Designing a minibinder for a Sphingomonas zincin-like protein

The target is a zincin-like metallopeptidase domain-containing protein from Sphingomonas.

Target sequence: LDQIDGLPAYYYPVPAPPEPRIESRHRAAIDAFFGGLPATVRHGGDQAFYSPIGDYIQLPQRGAFRSDDHYASTLAHEYVHYSGAPQRLNREFGKKFGDNAYAFEELVACIGQCLVCADLNLPGELHDNHASYVDHWLKILKGDSSAIIKAAAKAEQAVTWLHNAAAGGAPEIDQPEALAA

Starting minibinder: MSFFEAFVEYAEENLSDSSGADLIEEAKEALEEGDEERLSEALFEFLEESQMGLDLLMTAAYKKRNQ

Here is the predicted structure of the unmutated complex.
């Protein structure tokens, strides 16, 4: 975990589900959007994160989420981080959990998550504990008055990148040919 | 059609407090002038005082995307 060469993973809290799962009216849109995206997404454990070193996303199994909407919202957050890797948008990832670059990247991901959720018509109440999470990162960035506008600009770039990566399905509905099938 | 235009509009609609109103008015002026540093300062202070940050960000995203 504290490996000398390791960058910290970008975790996002997943609250325990208090109720049986709720079916999502947005399942088709969720599946179309994320199904077009290229990251390795692993399912297991009780933590959601993006690993910059391994370049993969991990989430708990879908049943650990209160709803498909909560799953999608969490996945969107980690996909924003994914878009920032050096081979993609090349944002600055933090070197230690909670440093300024880490906090800035989390603010980017929180804003981008909101933009993706809006694009998928997900309800705003999904993020019951998210307000305290955002406030935490804003407090770390208190000495940088430009943080909000810089993070919003990066979030818009990230969400544009995600739509372009997924766009083969949405605007053109251009399914990859299954020649080997 | 700017994410910040949607943010300022939503905050203005939901704000009656004079101190928050001053910050939003400052953000509006900065937005009209293209003064990004001034805009960011006003919005940062507003979010810090309002304790509404995520709700405002989420609602602004919806306004931007529904244009």

All structures and outcomes here are computed by a predictive model, and none is measured in an experiment.

Step 1. With F44M, E48L and G53P, the binder is predicted to bind far better than the starting design. Met44 keeps most of the phenylalanine's contacts, including target Leu138 and Ile148. Position 48 trades a salt bridge to target Lys142 for packing against Leu138 and Lys139, while Pro53 reaches target Val134 and Asp135, where glycine had no lasting contact. Broader nonpolar coverage probably helps, though no single substitution can take the credit. This design becomes the running best.

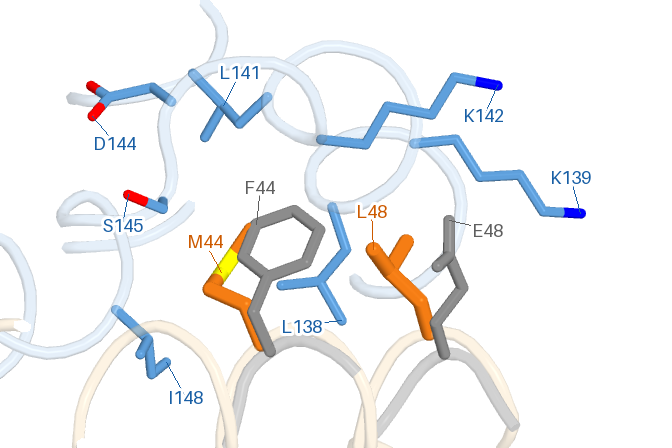
F44M and E48L near target Leu138, Lys139, Lys142 and Ile148, with old side chains gray, new ones orange and target residues blue. Dashes in these pictures mark polar contacts in a single prediction; some don't hold up in repeat predictions, and the text doesn't count them.

Step 2. F4A, M44I and P53G score far below the running best. Ala4 only grazes target Ile149, whereas phenylalanine lay against Ile149 and Ala152. Ile44 retains Ile148 alone of methionine's target partners, and Gly53 gives up proline's packing. Thinner hydrophobic contact at all these sites is the likely cost, and the substitutions are dropped.

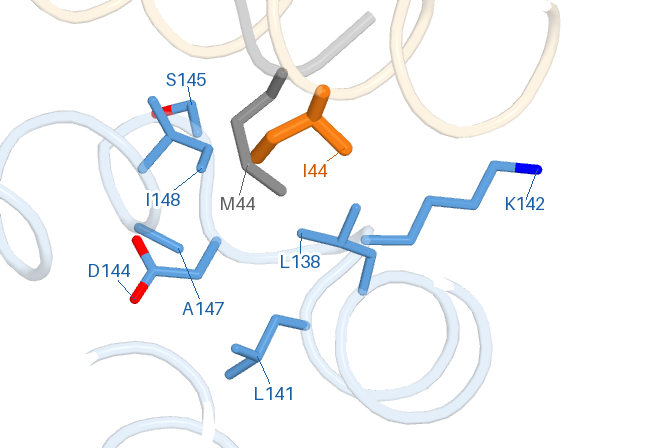
M44I beside target Leu138, Leu141, Ala147 and Ile148.

Step 3. Under E36D, S40G and R65K, the modelled interface improves. Lys65 exchanges arginine's salt bridge to target Asp119 for hydrogen bonds to Asn121 and the Ala118 backbone. Asp36 remains peripheral, and Gly40 loses serine's hydrogen bond to target Ser145. Meanwhile, binder Phe3 gains target Ala152 and Glu156, and binder Leu43 meets target Ile148, so the smaller residue at 40 may permit a closer fit. All three are carried forward.

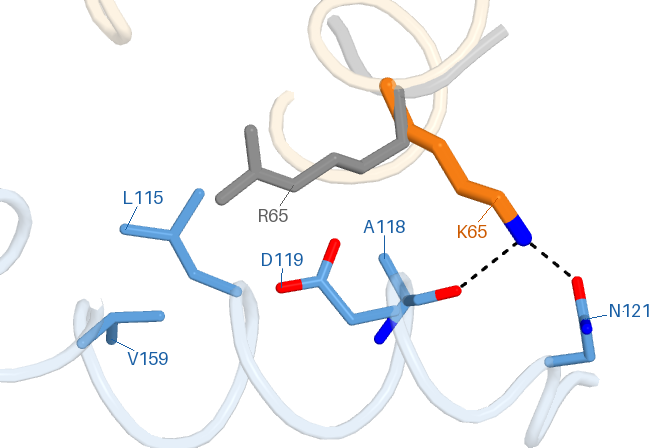
R65K with target Ala118, Asp119 and Asn121.

Step 4. L48H, A61D and K65E are predicted to destabilize the complex severely. His48 still reaches target Leu138 and Lys139, but Asp61 loses alanine's contact with target Cys114 and Leu115, Glu65 loses lysine's hydrogen bonds, and the binder shifts. Carboxylates plausibly suit neither the nonpolar patch facing 61 nor the neighborhood of target Asp119 facing 65. The running best stands.

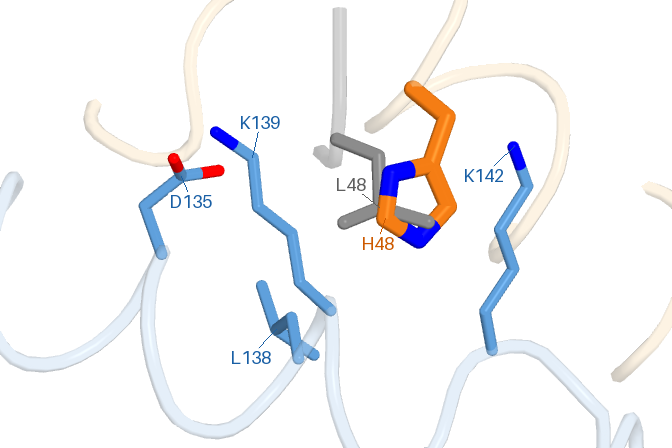
L48H near target Leu138, Lys139 and Lys142.

Step 5. With M44H and L47V, the modelled interface deteriorates sharply. Val47 keeps target Ile148 and adds Leu138, but His44 holds only target Leu141, where methionine also reached Leu138, Lys142 and Ile148. A rigid, polar ring probably fits this largely hydrophobic surface less well than a flexible chain. Neither substitution is kept.

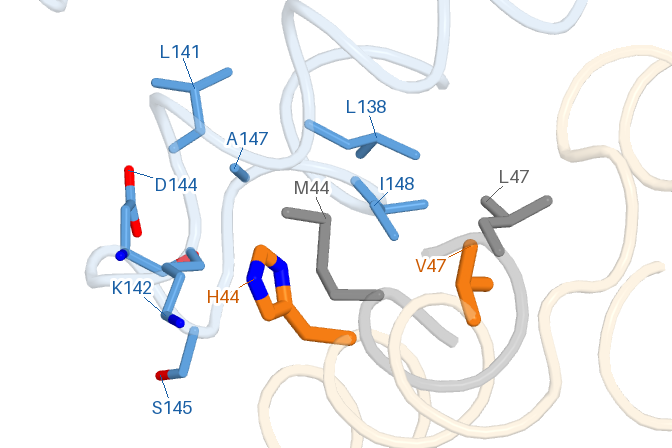
M44H and L47V among target Leu138, Leu141 and Ile148.

Step 6. The design carrying Y62M and K65Q is predicted to bind worse. Both new residues still touch target Ala118, but tyrosine's hydrogen bond to the target Leu122 backbone disappears, as do lysine's to Ala118 and Asn121. Packing alone seems a poor replacement for these polar links, and the pair is discarded.

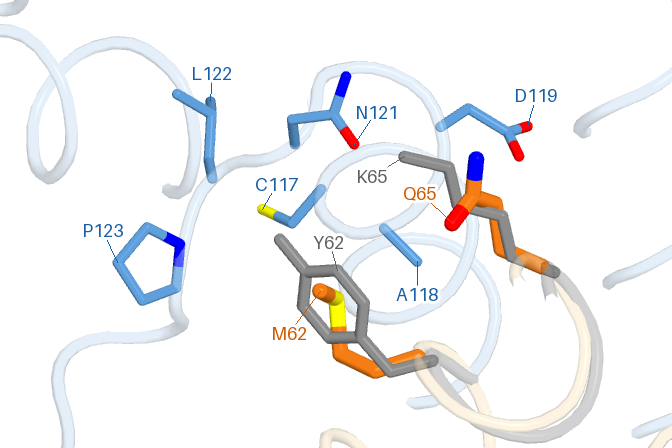
Y62M and K65Q facing target Ala118, Asn121 and Leu122.

Step 7. E37H, G40Q and L57Y together score far below the running best. His37 meets target Ser146, and Gln40, unlike glycine, hydrogen-bonds to the target backbone at Leu141 and Ser145. However, Tyr57 loses even leucine's faint contacts, the binder moves, and its Met44 and Leu47 leave target Ile148. The new hydrogen bonds apparently cannot repay the disturbed packing, and the set is abandoned.

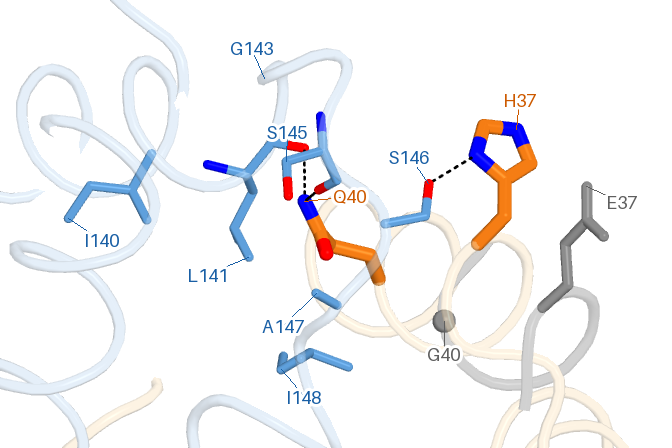
G40Q and E37H near target Leu141, Ser145, Ser146 and Ile148.

Step 8. E41P, A61G and K64L are predicted to destabilize the complex. Pro41, which has no backbone NH, loses the main-chain hydrogen bond with target Ser145. Gly61 lacks the methyl group that rested against target Cys114 and Leu115, and Leu64 cannot form lysine's salt bridge to target Glu156. Any of these losses could contribute, and the running best is unchanged.

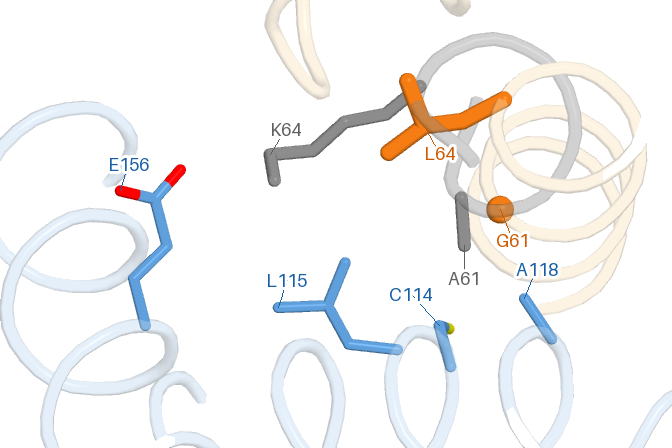
A61G and K64L with target Cys114, Leu115, Ala118 and Glu156.

Step 9. L57F alone is predicted to stabilize the complex. Leucine only brushed target Ile111, Cys114 and Val134, whereas phenylalanine presses against them and extends to Leu107 and Ile148. The larger ring appears to fill an underused hydrophobic pocket. Tyrosine's hydroxyl may have been unwelcome there in step 7, although the accompanying substitutions cloud that comparison. Phe57 joins the running best.

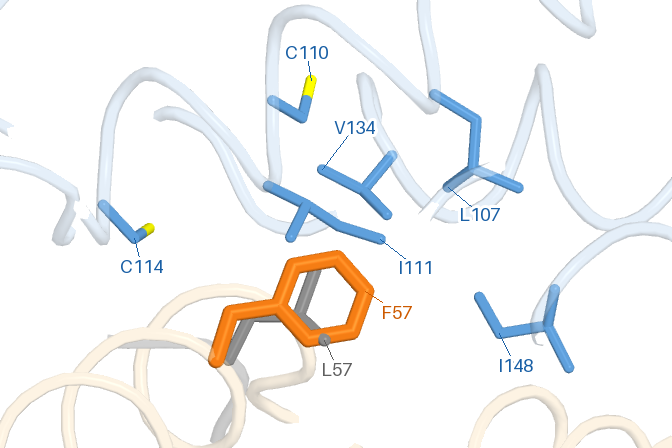
L57F among target Leu107, Ile111, Cys114, Val134 and Ile148.

Step 10. With L48I, M58L and A61M, the binder is predicted to bind far worse. Previously, Leu48 lay against target Leu138, Lys139 and Lys142, while Met58 and Ala61 covered the surface around target Cys114. The variant cannot be placed reliably on the target, so there are no new contacts to explain the result. Crowding at 61 is one possibility. None of the three is retained.

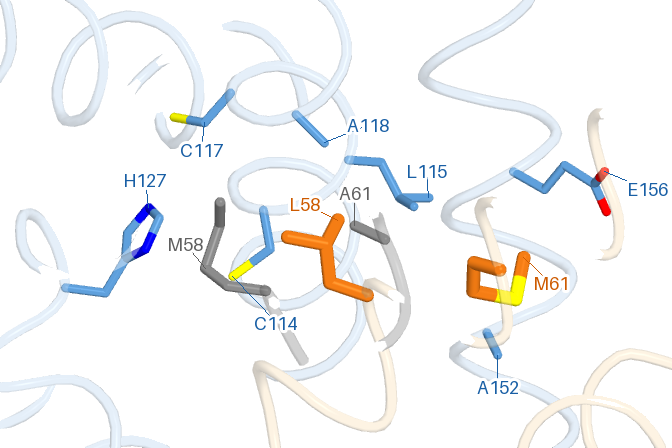
M58L and A61M near target Cys114, Leu115, Cys117 and His127.

Step 11. D55T makes the modelled interface deteriorate greatly. Aspartate sat close to the like-charged target Asp128, and threonine removes that pairing while contacting target Cys114, His127 and His130. Yet the binder changes position, separating its Phe3 from target Ile111 and its Leu47 from target Ile148. A local gain seems to come at the expense of the overall fit, and Asp55 stays.

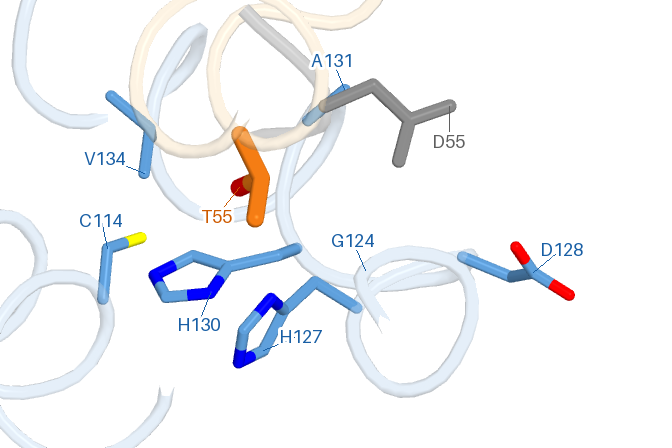
D55T beside target Cys114, His127, Asp128 and His130.

Step 12. F3L scores far below the running best. Phenylalanine spanned target Ile111, Leu115, Ala152 and Glu156, but leucine reaches only Glu156. The binder is displaced, and its Met44 and Pro53 also lose contacts. Since both side chains are hydrophobic, the ring's size and shape are probably what count. Phe3 is retained.

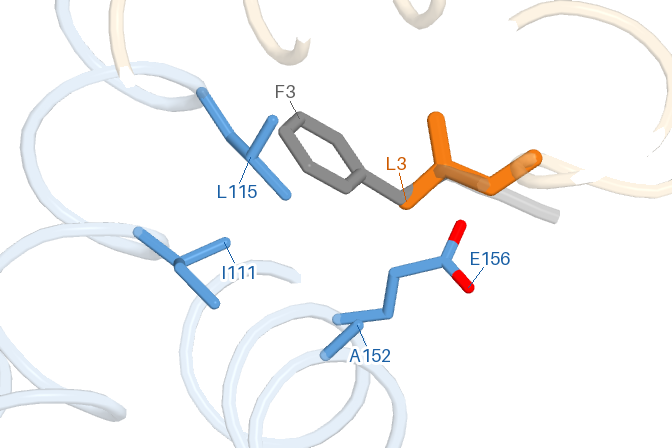
F3L with target Ile111, Leu115, Ala152 and Glu156.

Step 13. E41K and L54E yield a design predicted to bind better. Lys41 preserves glutamate's contacts with target Ser145. Where leucine lay against target His127, His130 and Val134, Glu54 hydrogen-bonds to Ser132 and the backbone of Tyr133 and Val134. These residues sit at the start of a target helix, where free NH groups typically welcome a carboxylate. That is a plausible source of the gain, although L54E is not tested alone. Both substitutions enter the running best.

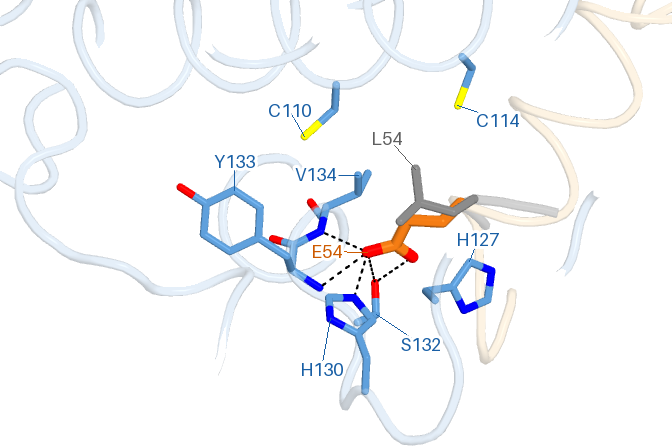
L54E near target His127, Ser132, Tyr133 and Val134.

Step 14. Q51N leaves predicted binding about the same. In this binder loop, glutamine and asparagine alike only skim target Ser132, so shortening the side chain presumably has little to disturb. The running best keeps Gln51.

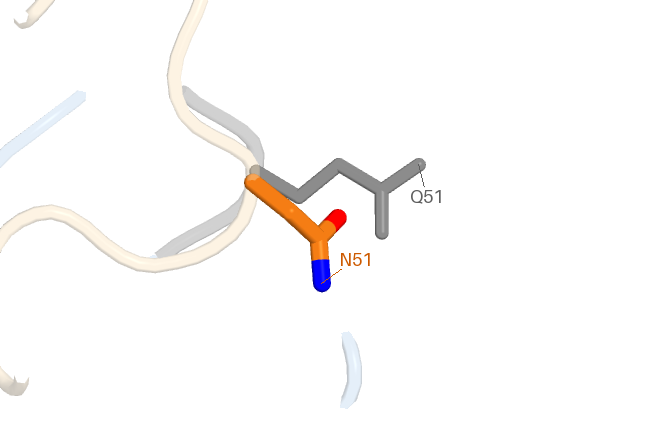
Q51N, with no target residue close enough to be drawn.

Step 15. With D55E and Y62M, the modelled interface deteriorates. Glu55 touches target His127 but loses aspartate's hydrogen bond to it. Met62 meets target Ala118 and Pro123 without tyrosine's bond to the Leu122 backbone, and binder Met52 and Pro53 lose target Ser132. The echo of step 6 suggests that Tyr62 matters, though neither step isolates it. Both substitutions are set aside.

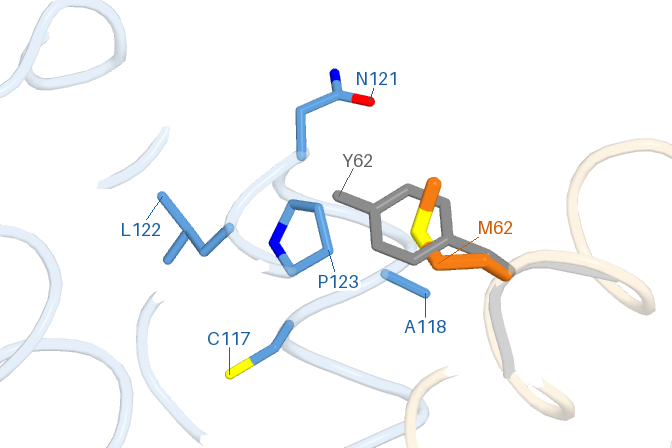
Y62M beside target Ala118, Asn121, Leu122 and Pro123.

The best design overall comes from step 13 and is predicted to bind far better than the start, with a confidently modelled interface. It carries E36D, S40G, E41K, F44M, E48L, G53P, L54E, L57F and R65K.

Final minibinder: MSFFEAFVEYAEENLSDSSGADLIEEAKEALEEGDDERLGKALMEFLLESQMPEDLFMTAAYKKKNQ

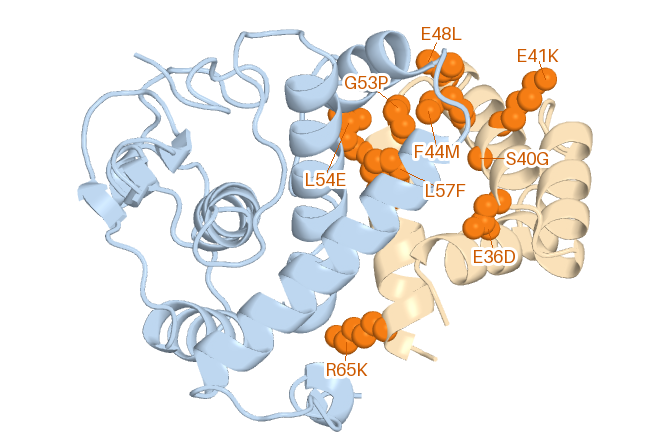
The whole final complex, with the target pale blue, the binder pale orange and side chains that differ from the start as orange spheres.

The predictions favor a binder that covers the target's hydrophobic helical surface with well-fitted side chains. The clearest evidence is for phenylalanine at binder positions 3 and 57, both against target Ile111, where leucine does worse. Grouped substitutions also support Phe4, flexible Met44, Leu48 and Pro53 along the stretch from target Val134 to Ala152, and Met58 and small Ala61 near target Cys114.

Around this core, the favored designs make specific polar contacts: binder Glu54 with the helix start at target Tyr133, Asp55 with target His127, Tyr62 and Lys65 with the target segment from Ala118 to Leu122, and Lys64 with target Glu156. The predictions disfavor threonine at 55 and, less certainly, histidine or isoleucine at 44, acidic residues at 61 and 65, and bulk at 40 or 61. Added contacts are not expected to help if they pull the binder away from its existing hydrophobic packing.